An antibody Fv and its variants against a bacterial nucleotidyltransferase domain protein

The starting design was an antibody Fv modelled across helices and neighbouring loops of a bacterial polymerase beta nucleotidyltransferase domain-containing protein. All structures and changes in binding described here were computed, not measured.

The target sequence: MRIMSQDIRAYLSESMQSDLNKVLSVLEKYDAEKVIVYGSVARGDYKDESDLDICVEGLDNEYFFMALAECMMASEHSVSMTDMSNASGYFRERILRKGKTVYERNRFEKRSGIRAGESEQSV

The starting Fv: VH: EVQLVQSGAEVKKPGSSVKVSCKASGGTFGNYLMSWVRQAPGQGLEWMGGIFPLVSLTNYAQKFQGRVTITADESTSTAYMELSSLRSEDTAVYYCARRDDRYKRLDSWGQGTLVTVSS VL: NFMLTQPHSVSESPGKTVTISCTRSSGSGKLYYVYWYQQRPGSAPTTVIYINNKRASGVPDRFSGSIDSSSNSASLTISGLKTEDEADYYCQSYDSSTTSYVFGGGTKLTVL

Predicted complex (target, then binder):
């Protein structure tokens, strides 16, 4: 399930939508539970050079930096990734209030796990 | 501003290997894709592959898969490209290049390293 | 990988306008992001256009870029041509299916 409660795709450019889809595919491969877009992309006032700001939940800590690197390699826009467990204070509050959920794993459907190295298709 | 300085020109025999270095000065090293691009005499630019040094994640162009190895050493801010089983058609100038999207200064290119493969 | 096709050469007089095309091969997917590089003889390439239509720092306003989704192509346009614009120009894009970067074949611009 790739898009959940709010569909920001209605205002994304084709290029940003393509990048978001690639990022979501990477994070789904690493079995992330939830992905939230925040910042200018979530507001809809981003520019072509803007970062794609994402926050993830349920991503195993041992895969975080590999997942980030794969997202950055897959996307033409800069990707900034934060684990929700490391977000605090006002920053966390803004993500929860203003962020847009773009992916959430179905709790009743178990996915086959994908681990770094086992499913890597790029060189 | 980031500067990329490459190792000097090399003359190699067919069947041997070459390893070209690219030292970055200024700025952070590990968070940027470092690419290798070559240009045969009178020909165009050809992307060979790249590395994201933070986690040593590499990606190679299909044409070079199996002959190229790209590595990085964060302690010296240096990337390396090794090309094996050299042939005369590997004669080219080899460039390293780095893209830094955060500053929108998109590319820094090394000065190039001429590798000549002749028998 | 897909291919990016550029004309081999273009020429035009000083003060005129030239357009260099860059077309992604048919049936190979959409062209989303294009970069343009200038390479003068004996020098490393430098970026002139990034993300389709953004000029790199220090690049004159007479350089502009565009993308046309209907023809799956990009264009570099140089108006008010000057003799120092004589160089090779390369387009470059990204191939998501192989996670690799693709250069066009290059275009030699002659300013006569």
């Amino acid at each position: 399930m790739r898009i959940m409660s709010q569909d920001i795709r209605a205002y994304l450019s084709e290029s940003m939508q393509s990048d978001l889809n690639k990022v979501l595919s990477v994070l789904e491969k690493y079995d992330a539970e939830k992905v939230i877009v925040y910042g200018s992309v979530a507001r809809g006032d981003y520019k072509d050079e803007s970062d794609l700001d994402i926050c993830v939940e349920g991503l195993d800590n041992e895969y975080f930096f590999m997942a980030l690197a794969e997202c950055m390699m897959a996307s033409e826009h800069s990707v900034s990734m934060t684990d929700m467990s490391n977000a605090s204070g006002y920053f966390r509050e803004r993500i929860l209030r203003k962020g847009k959920t773009v992916y959430e794993r179905n709790r009743f459907e178990k996915r086959s796990g994908i681990r770094a190295g086992e499913s890597e298709q790029s060189v | 501003e980031v500067q990329l300085v490459q190792s000097g020109a090399e003359v190699k025999k067919p069947g041997s290997s070459v390893k070209v270095s690219c030292k970055a000065s200024g700025g952070t090293f590990g968070n940027y894709l470092m690419s290798w691009v070559r240009q045969a005499p009178g020909q165009g630019l050809e992307w060979m592959g790249g590395i994201f040094p933070l986690v040593s994640l590499t990606n190679y162009a299909q044409k070079f898969q199996g002959r190229v190895t790209i590595t990085a050493d964060e302690s010296t801010s240096t990337a390396y490209m090794e090309l094996s089983s050299l042939r005369s058609e590997d004669t080219a100038v080899y460039y390293c290049a780095r893209r830094d999207d955060r500053y929108k200064r998109l590319d820094s290119w090394g000065q190039g390293t001429l590798v000549t493969v002749s028998s | 990988n897909f291919m990016l096709t550029q004309p081999h050469s273009v020429s035009e007089s000083p003060g005129k306008t030239v357009t260099i095309s860059c077309t992604r091969s048919s049936g190979s997917g959409k062209l989303y992001y294009v970069y343009w590089y200038q390479q003068r003889p004996g020098s490393a390439p430098t970026t002139v256009i990034y993300i389709n239509n953004k000029r790199a720092s220090g690049v004159p306003d007479r350089f502009s870029g565009s993308i046309d989704s209907s023809s799956n192509s990009a264009s570099l346009t140089i108006s008010g041509l000057k003799t120092e614009d004589e160089a090779d120009y390369y387009c470059q894009s990204y191939d998501s299916s192989t996670t690799s970067y693709v250069f066009g074949g290059g275009t030699k611009l002659t300013v006569l």

Numbering runs sequentially along each chain, and antibody residues are marked VH or VL. In CDR-H2, VH Phe52, Leu54, Val55 and Leu57 covered a largely hydrophobic helical face of the target, from Phe65 to Met73. VL Lys30, Tyr32 and Tyr33 lay against target Glu14, Ser15, Glu76 and His77. VL Ile51 met the target's acidic loop at Asp48 and Glu49, while CDR-L3 reached target Lys22, Met73 and Glu76. This design was the first baseline.

1. The first mutant changed VL tyrosine 33 to valine. This CDR-L1 tyrosine hydrogen-bonded to target Ser15 and His77 and rested against Glu76 and His77. With valine, the predicted association was disfavored relative to the baseline, and tyrosine stayed. The mutant could not be placed reliably, but a short, branched side chain probably could not span the surface that the ring had covered.

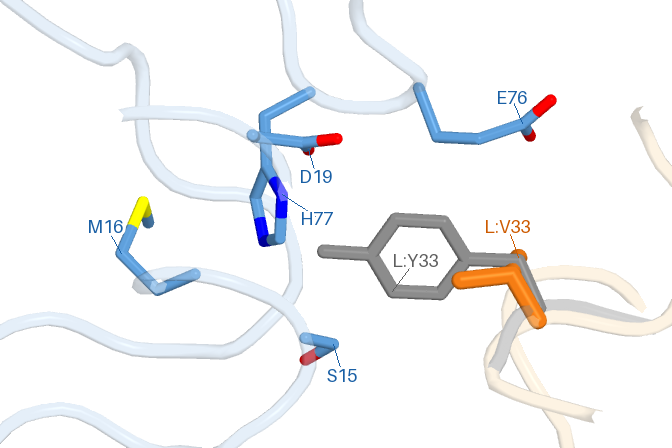
VL tyrosine 33 (gray) to valine (orange), overlaid on the baseline pose, with target Ser15, Glu76 and His77 among the residues in blue. Dashes in these pictures mark polar contacts in a single prediction; only those that persist from model to model count as bonds in the text.

2. In CDR-H2, the substitution was VH leucine 54 to phenylalanine, at a position touching target Phe65. Predicted binding improved, and this mutant became the baseline. The new ring kept the contact with target Phe65 and also reached Ala69, a helical turn away. The gain likely came from burying more of this nonpolar face.

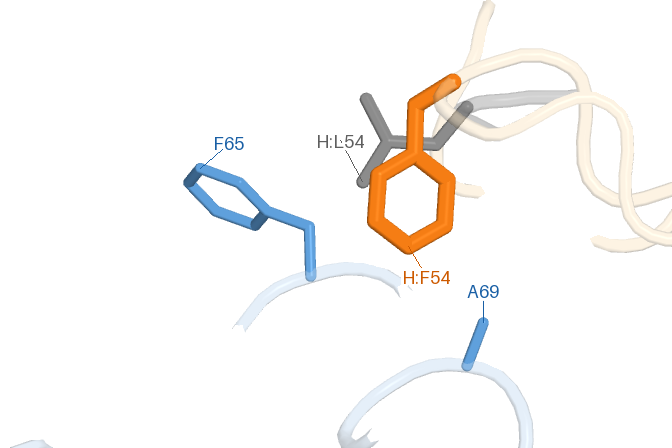
VH leucine 54 to phenylalanine, beside target Phe65 and Ala69.

3. Next came VH lysine 104 to asparagine, in CDR-H3. The lysine hydrogen-bonded to the backbone of target Met72 and Ser75 and lay along Glu76. The mutant was predicted to stick far worse than the baseline and was dropped. No dependable pose emerged. Backbone carbonyls at the end of a helix suit a positive hydrogen-bond donor, and asparagine presumably lacked the reach and charge to serve them.

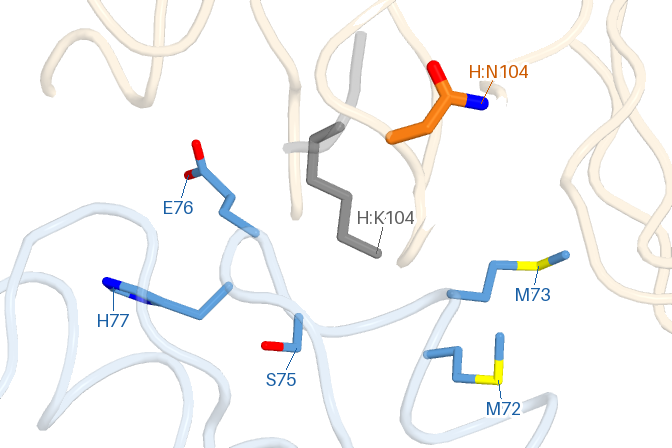
VH lysine 104 to asparagine, overlaid on the baseline pose near target Met72, Ser75 and Glu76.

4. This mutant combined VH phenylalanine 52 to isoleucine with VH aspartate 101 to proline. The phenylalanine covered target Ala69, Met72 and Met73, and the aspartate touched Met72. Computed association was strongly disfavored, and neither substitution was kept. The bound arrangement was uncertain. Losing the ring may have loosened the packing, and proline may have distorted CDR-H3, but this mutant could not separate those effects.

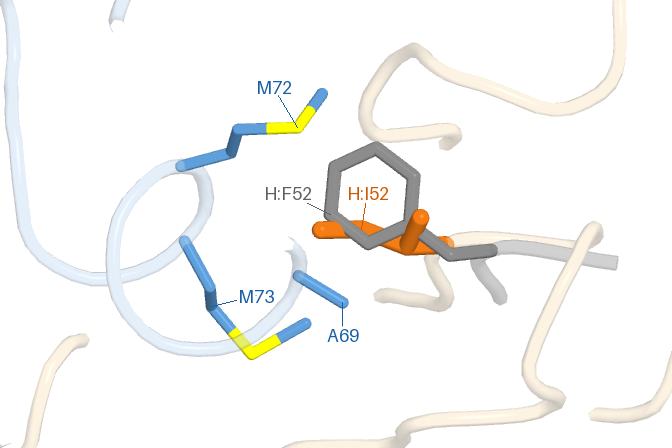
VH phenylalanine 52 to isoleucine, with target Ala69, Met72 and Met73.

5. VH lysine 104 to serine altered the side chain that bonded to the backbone of target Met72 and Ser75. Predicted binding deteriorated sharply, so lysine stayed. There was no trustworthy model of the complex. Like asparagine, serine can donate a hydrogen bond, which suggests that polarity without length or charge was insufficient here.

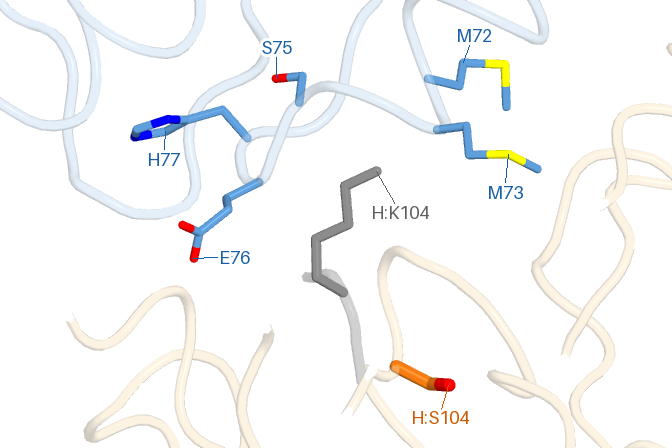
VH lysine 104 to serine, superposed on the baseline pose beside target Met72, Ser75 and Glu76.

6. VH lysine 104 to arginine was paired with VL tyrosine 94 to aspartate. The lysine bonded to the target backbone at Met72 and Ser75, the CDR-L3 tyrosine did so at Met73, and each touched Glu76. This binder was expected to stick far worse than the baseline and was set aside. Its placement was unresolved. Arginine might have fitted poorly despite keeping the charge, or aspartate might have been repelled by target Glu76; neither was tested alone.

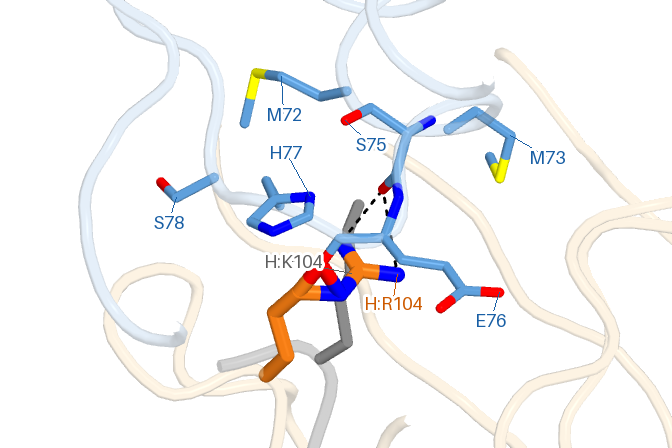
VH lysine 104 to arginine, with target Met72, Met73 and Ser75 through Ser78.

7. Another pair was VH arginine 102 to tyrosine and VL isoleucine 51 to arginine. The original arginine leaned on target Ser78, and the CDR-L2 isoleucine on target Asp48 and Glu49. Predicted association was heavily disfavored, leaving the baseline unchanged. A positive charge beside the acidic loop looks reasonable, but without a reliable structure the loss could not be explained or assigned to either substitution.

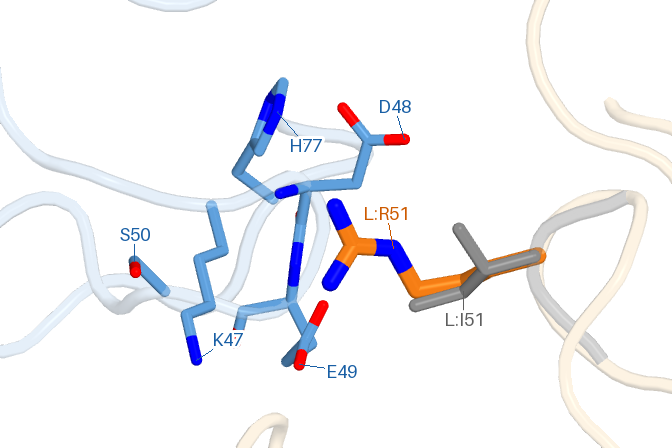
VL isoleucine 51 to arginine, overlaid on the baseline pose near target Lys47, Asp48 and Glu49.

8. VH tyrosine 103 to aspartate came with VL lysine 30 to arginine. The tyrosine touched target Glu49, and the lysine formed a salt bridge with target Glu14. Predicted binding remained comparable, and the baseline was retained. VH Asp103 made no persistent contact, while VL Arg30 preserved the salt bridge and lay against the same glutamate. The tyrosine's contact was probably of modest value, unless the substitutions offset each other.

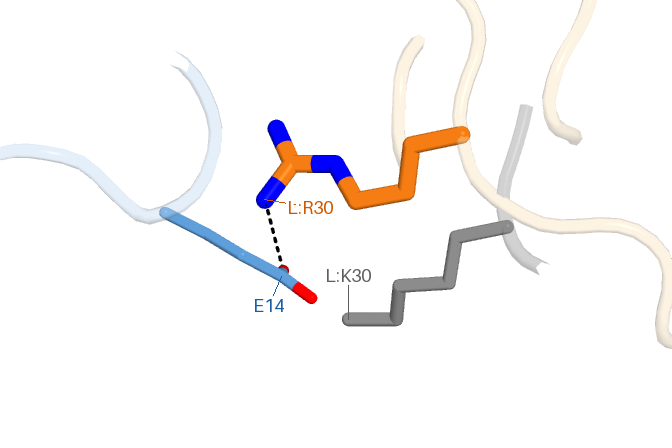
VL lysine 30 to arginine, beside target Glu14.

9. VH arginine 102 to lysine exchanged one basic residue for another where CDR-H3 touched target Ser78. The mutant was predicted to stick far better and became the baseline. The lysine formed a salt bridge with target Asp51 and a hydrogen bond to the backbone of target Glu49. Since the charge was unchanged, the likely reason was geometry: a compact ammonium group could settle into this loop where the broad guanidinium had not.

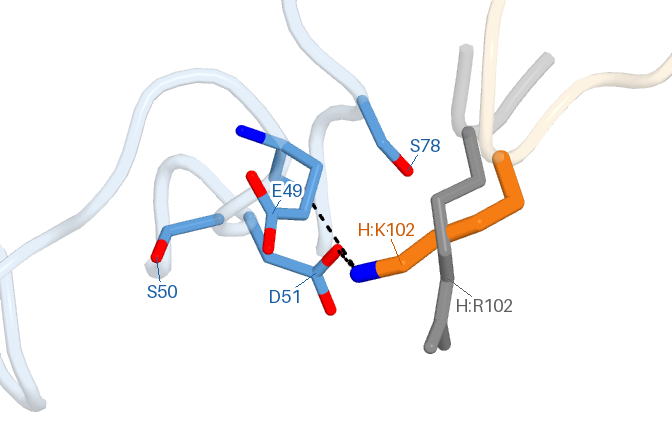
VH arginine 102 to lysine, with target Glu49, Ser50, Asp51 and Ser78.

10. VH arginine 99 to glutamate was combined with VL lysine 30 to arginine. The CDR-H3 arginine hydrogen-bonded to the backbone of target Met72, and the lysine paired with target Glu14. Modelled association was strongly disfavored, and the pair was discarded. No pose was convincing. Because the VL substitution had been tolerated in mutant 8, suspicion fell on the glutamate, which reversed the charge and could not donate a bond to a backbone carbonyl.

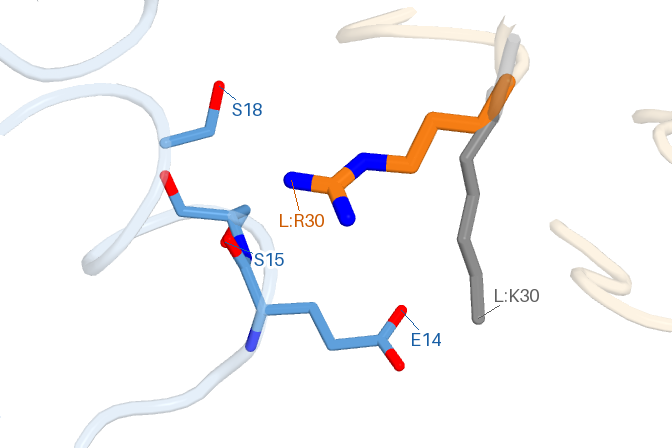
VL lysine 30 to arginine, superposed on the baseline pose with target Glu14, Ser15 and Ser18.

11. VH lysine 102 to phenylalanine replaced the residue engaging target Asp51 and the Glu49 backbone. Predicted binding deteriorated greatly, and lysine was kept. The ring only grazed target Ser78. VH Arg99 and Lys104 also lost their bonds to target Met72, and VH Tyr103 left target Glu49. Along with the arginine result, this suggested that VH Lys102 helped seat the whole of CDR-H3.

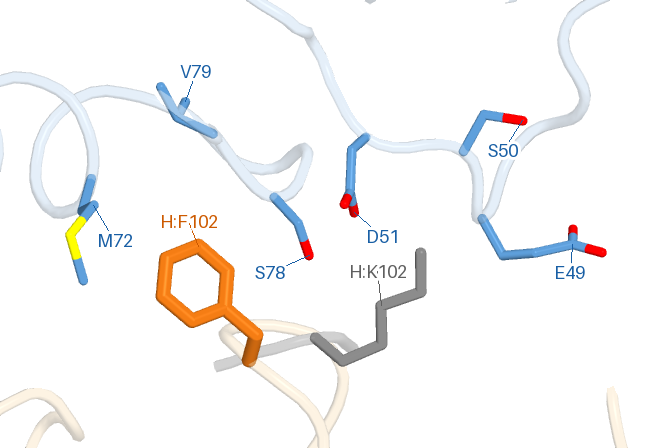
VH lysine 102 to phenylalanine, with target Glu49, Asp51, Met72 and Ser78.

12. VL tyrosine 33 to valine was tried on the current baseline, where the tyrosine bonded to target Ser15 and His77 and also touched Asp48 and Glu76. The mutant was predicted to stick far worse and was not kept. Valine retained contact only with target Glu76, supporting the idea that it was too small for this site.

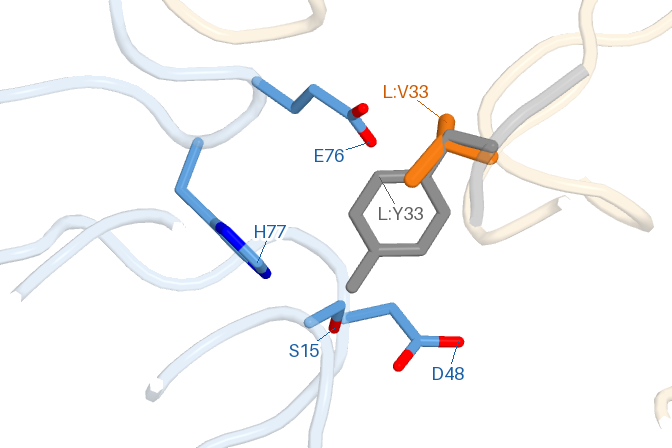
VL tyrosine 33 to valine, among target Ser15, Asp48, Glu76 and His77.

13. VH aspartate 101 to asparagine accompanied VL tyrosine 33 to phenylalanine. The aspartate only brushed target Met72 and Ser78, while the tyrosine bonded to target Ser15 and His77. Predicted association was favored, and both substitutions entered the baseline. VH Asn101 rested on target Met72 and made a backbone hydrogen bond with Ser78. VL Phe33 gave up the tyrosine's bonds but stayed against target Asp48, Glu76 and His77, with a backbone hydrogen bond to Glu76. VH Lys104 traded its packing against target Glu76 for a bond to the His77 backbone. The ring seemed to matter more than its hydroxyl, and removing a negative charge near an acidic surface may have helped, though neither substitution was isolated.

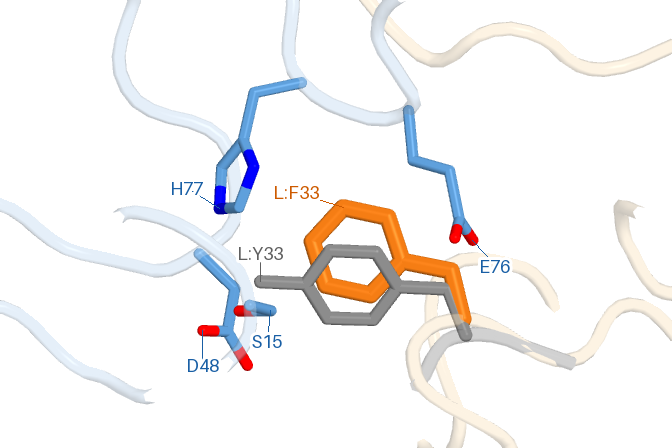
VL tyrosine 33 to phenylalanine, among target Ser15, Asp48, Glu76 and His77.

14. VH phenylalanine 52 to isoleucine was then made alone, replacing the ring over target Ala69, Met72 and Met73. Computed binding deteriorated, so phenylalanine stayed. Isoleucine still touched target Ala69 and Met73 but no longer reached Met72. That gap probably explained the loss and may have contributed in mutant 4.

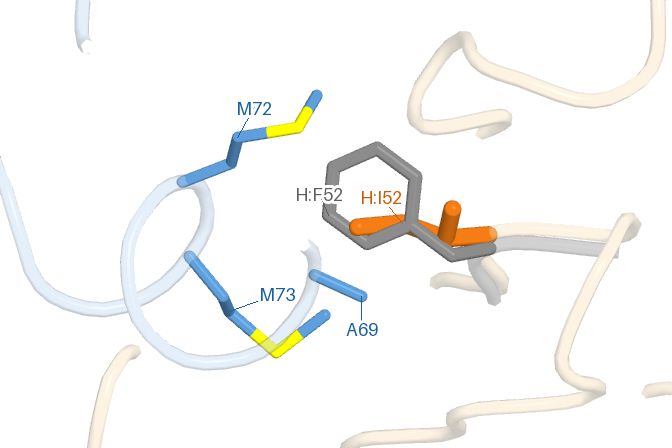
VH phenylalanine 52 to isoleucine, beside target Ala69, Met72 and Met73.

15. VH leucine 57 to phenylalanine was paired with VL tyrosine 94 to leucine. The original leucine covered target Met66, Ala69, Glu70 and Met73, while the tyrosine bonded to the target's Met73 backbone and touched Glu76. This binder was predicted to stick about as well as the baseline, which was retained. VH Phe57 kept the same partners, and VL Leu94 lost the hydrogen bond but still touched target Glu76. VH Leu33, VH Trp47 and VL Thr99 gained contact with target Met73, so extra packing may have offset the lost bond.

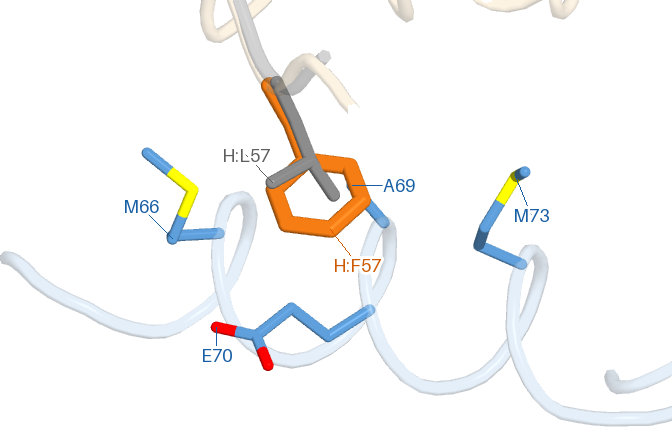
VH leucine 57 to phenylalanine, with target Met66, Ala69, Glu70 and Met73.

The best design overall was mutant 13, carrying VH Phe54, Asn101 and Lys102 together with VL Phe33. Its interface was modelled with confidence, and its predicted binding was far better than that of the start.

Its sequence: VH: EVQLVQSGAEVKKPGSSVKVSCKASGGTFGNYLMSWVRQAPGQGLEWMGGIFPFVSLTNYAQKFQGRVTITADESTSTAYMELSSLRSEDTAVYYCARRDNKYKRLDSWGQGTLVTVSS VL: NFMLTQPHSVSESPGKTVTISCTRSSGSGKLYFVYWYQQRPGSAPTTVIYINNKRASGVPDRFSGSIDSSSNSASLTISGLKTEDEADYYCQSYDSSTTSYVFGGGTKLTVL

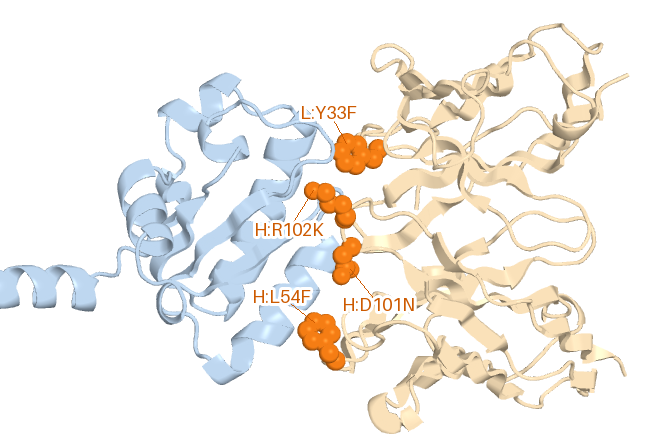
The final complex, with the target pale blue, the Fv pale orange and the side chains that differ from the start as orange spheres.

Taken together, the predictions favored a CDR-H3 that offered long, positive hydrogen-bond donors: VH Lys102 for target Glu49 and Asp51, and VH Arg99 and Lys104 for the target backbone around Met72. They favored aromatic rings at VH 52 and 54 over the hydrophobic helix, and at VL 33 against target Glu76 and His77, where phenylalanine did well in company with neutral VH Asn101. VH 57, VH 103, VL 30 and VL 94 showed some latitude, though only in paired substitutions. The choices to avoid were short polar residues at VH 104, arginine or phenylalanine at VH 102, and smaller branched residues at VH 52 or VL 33. Less certainly, since they were never tested alone, the predictions also argued against acidic residues at VH 99 and VL 94.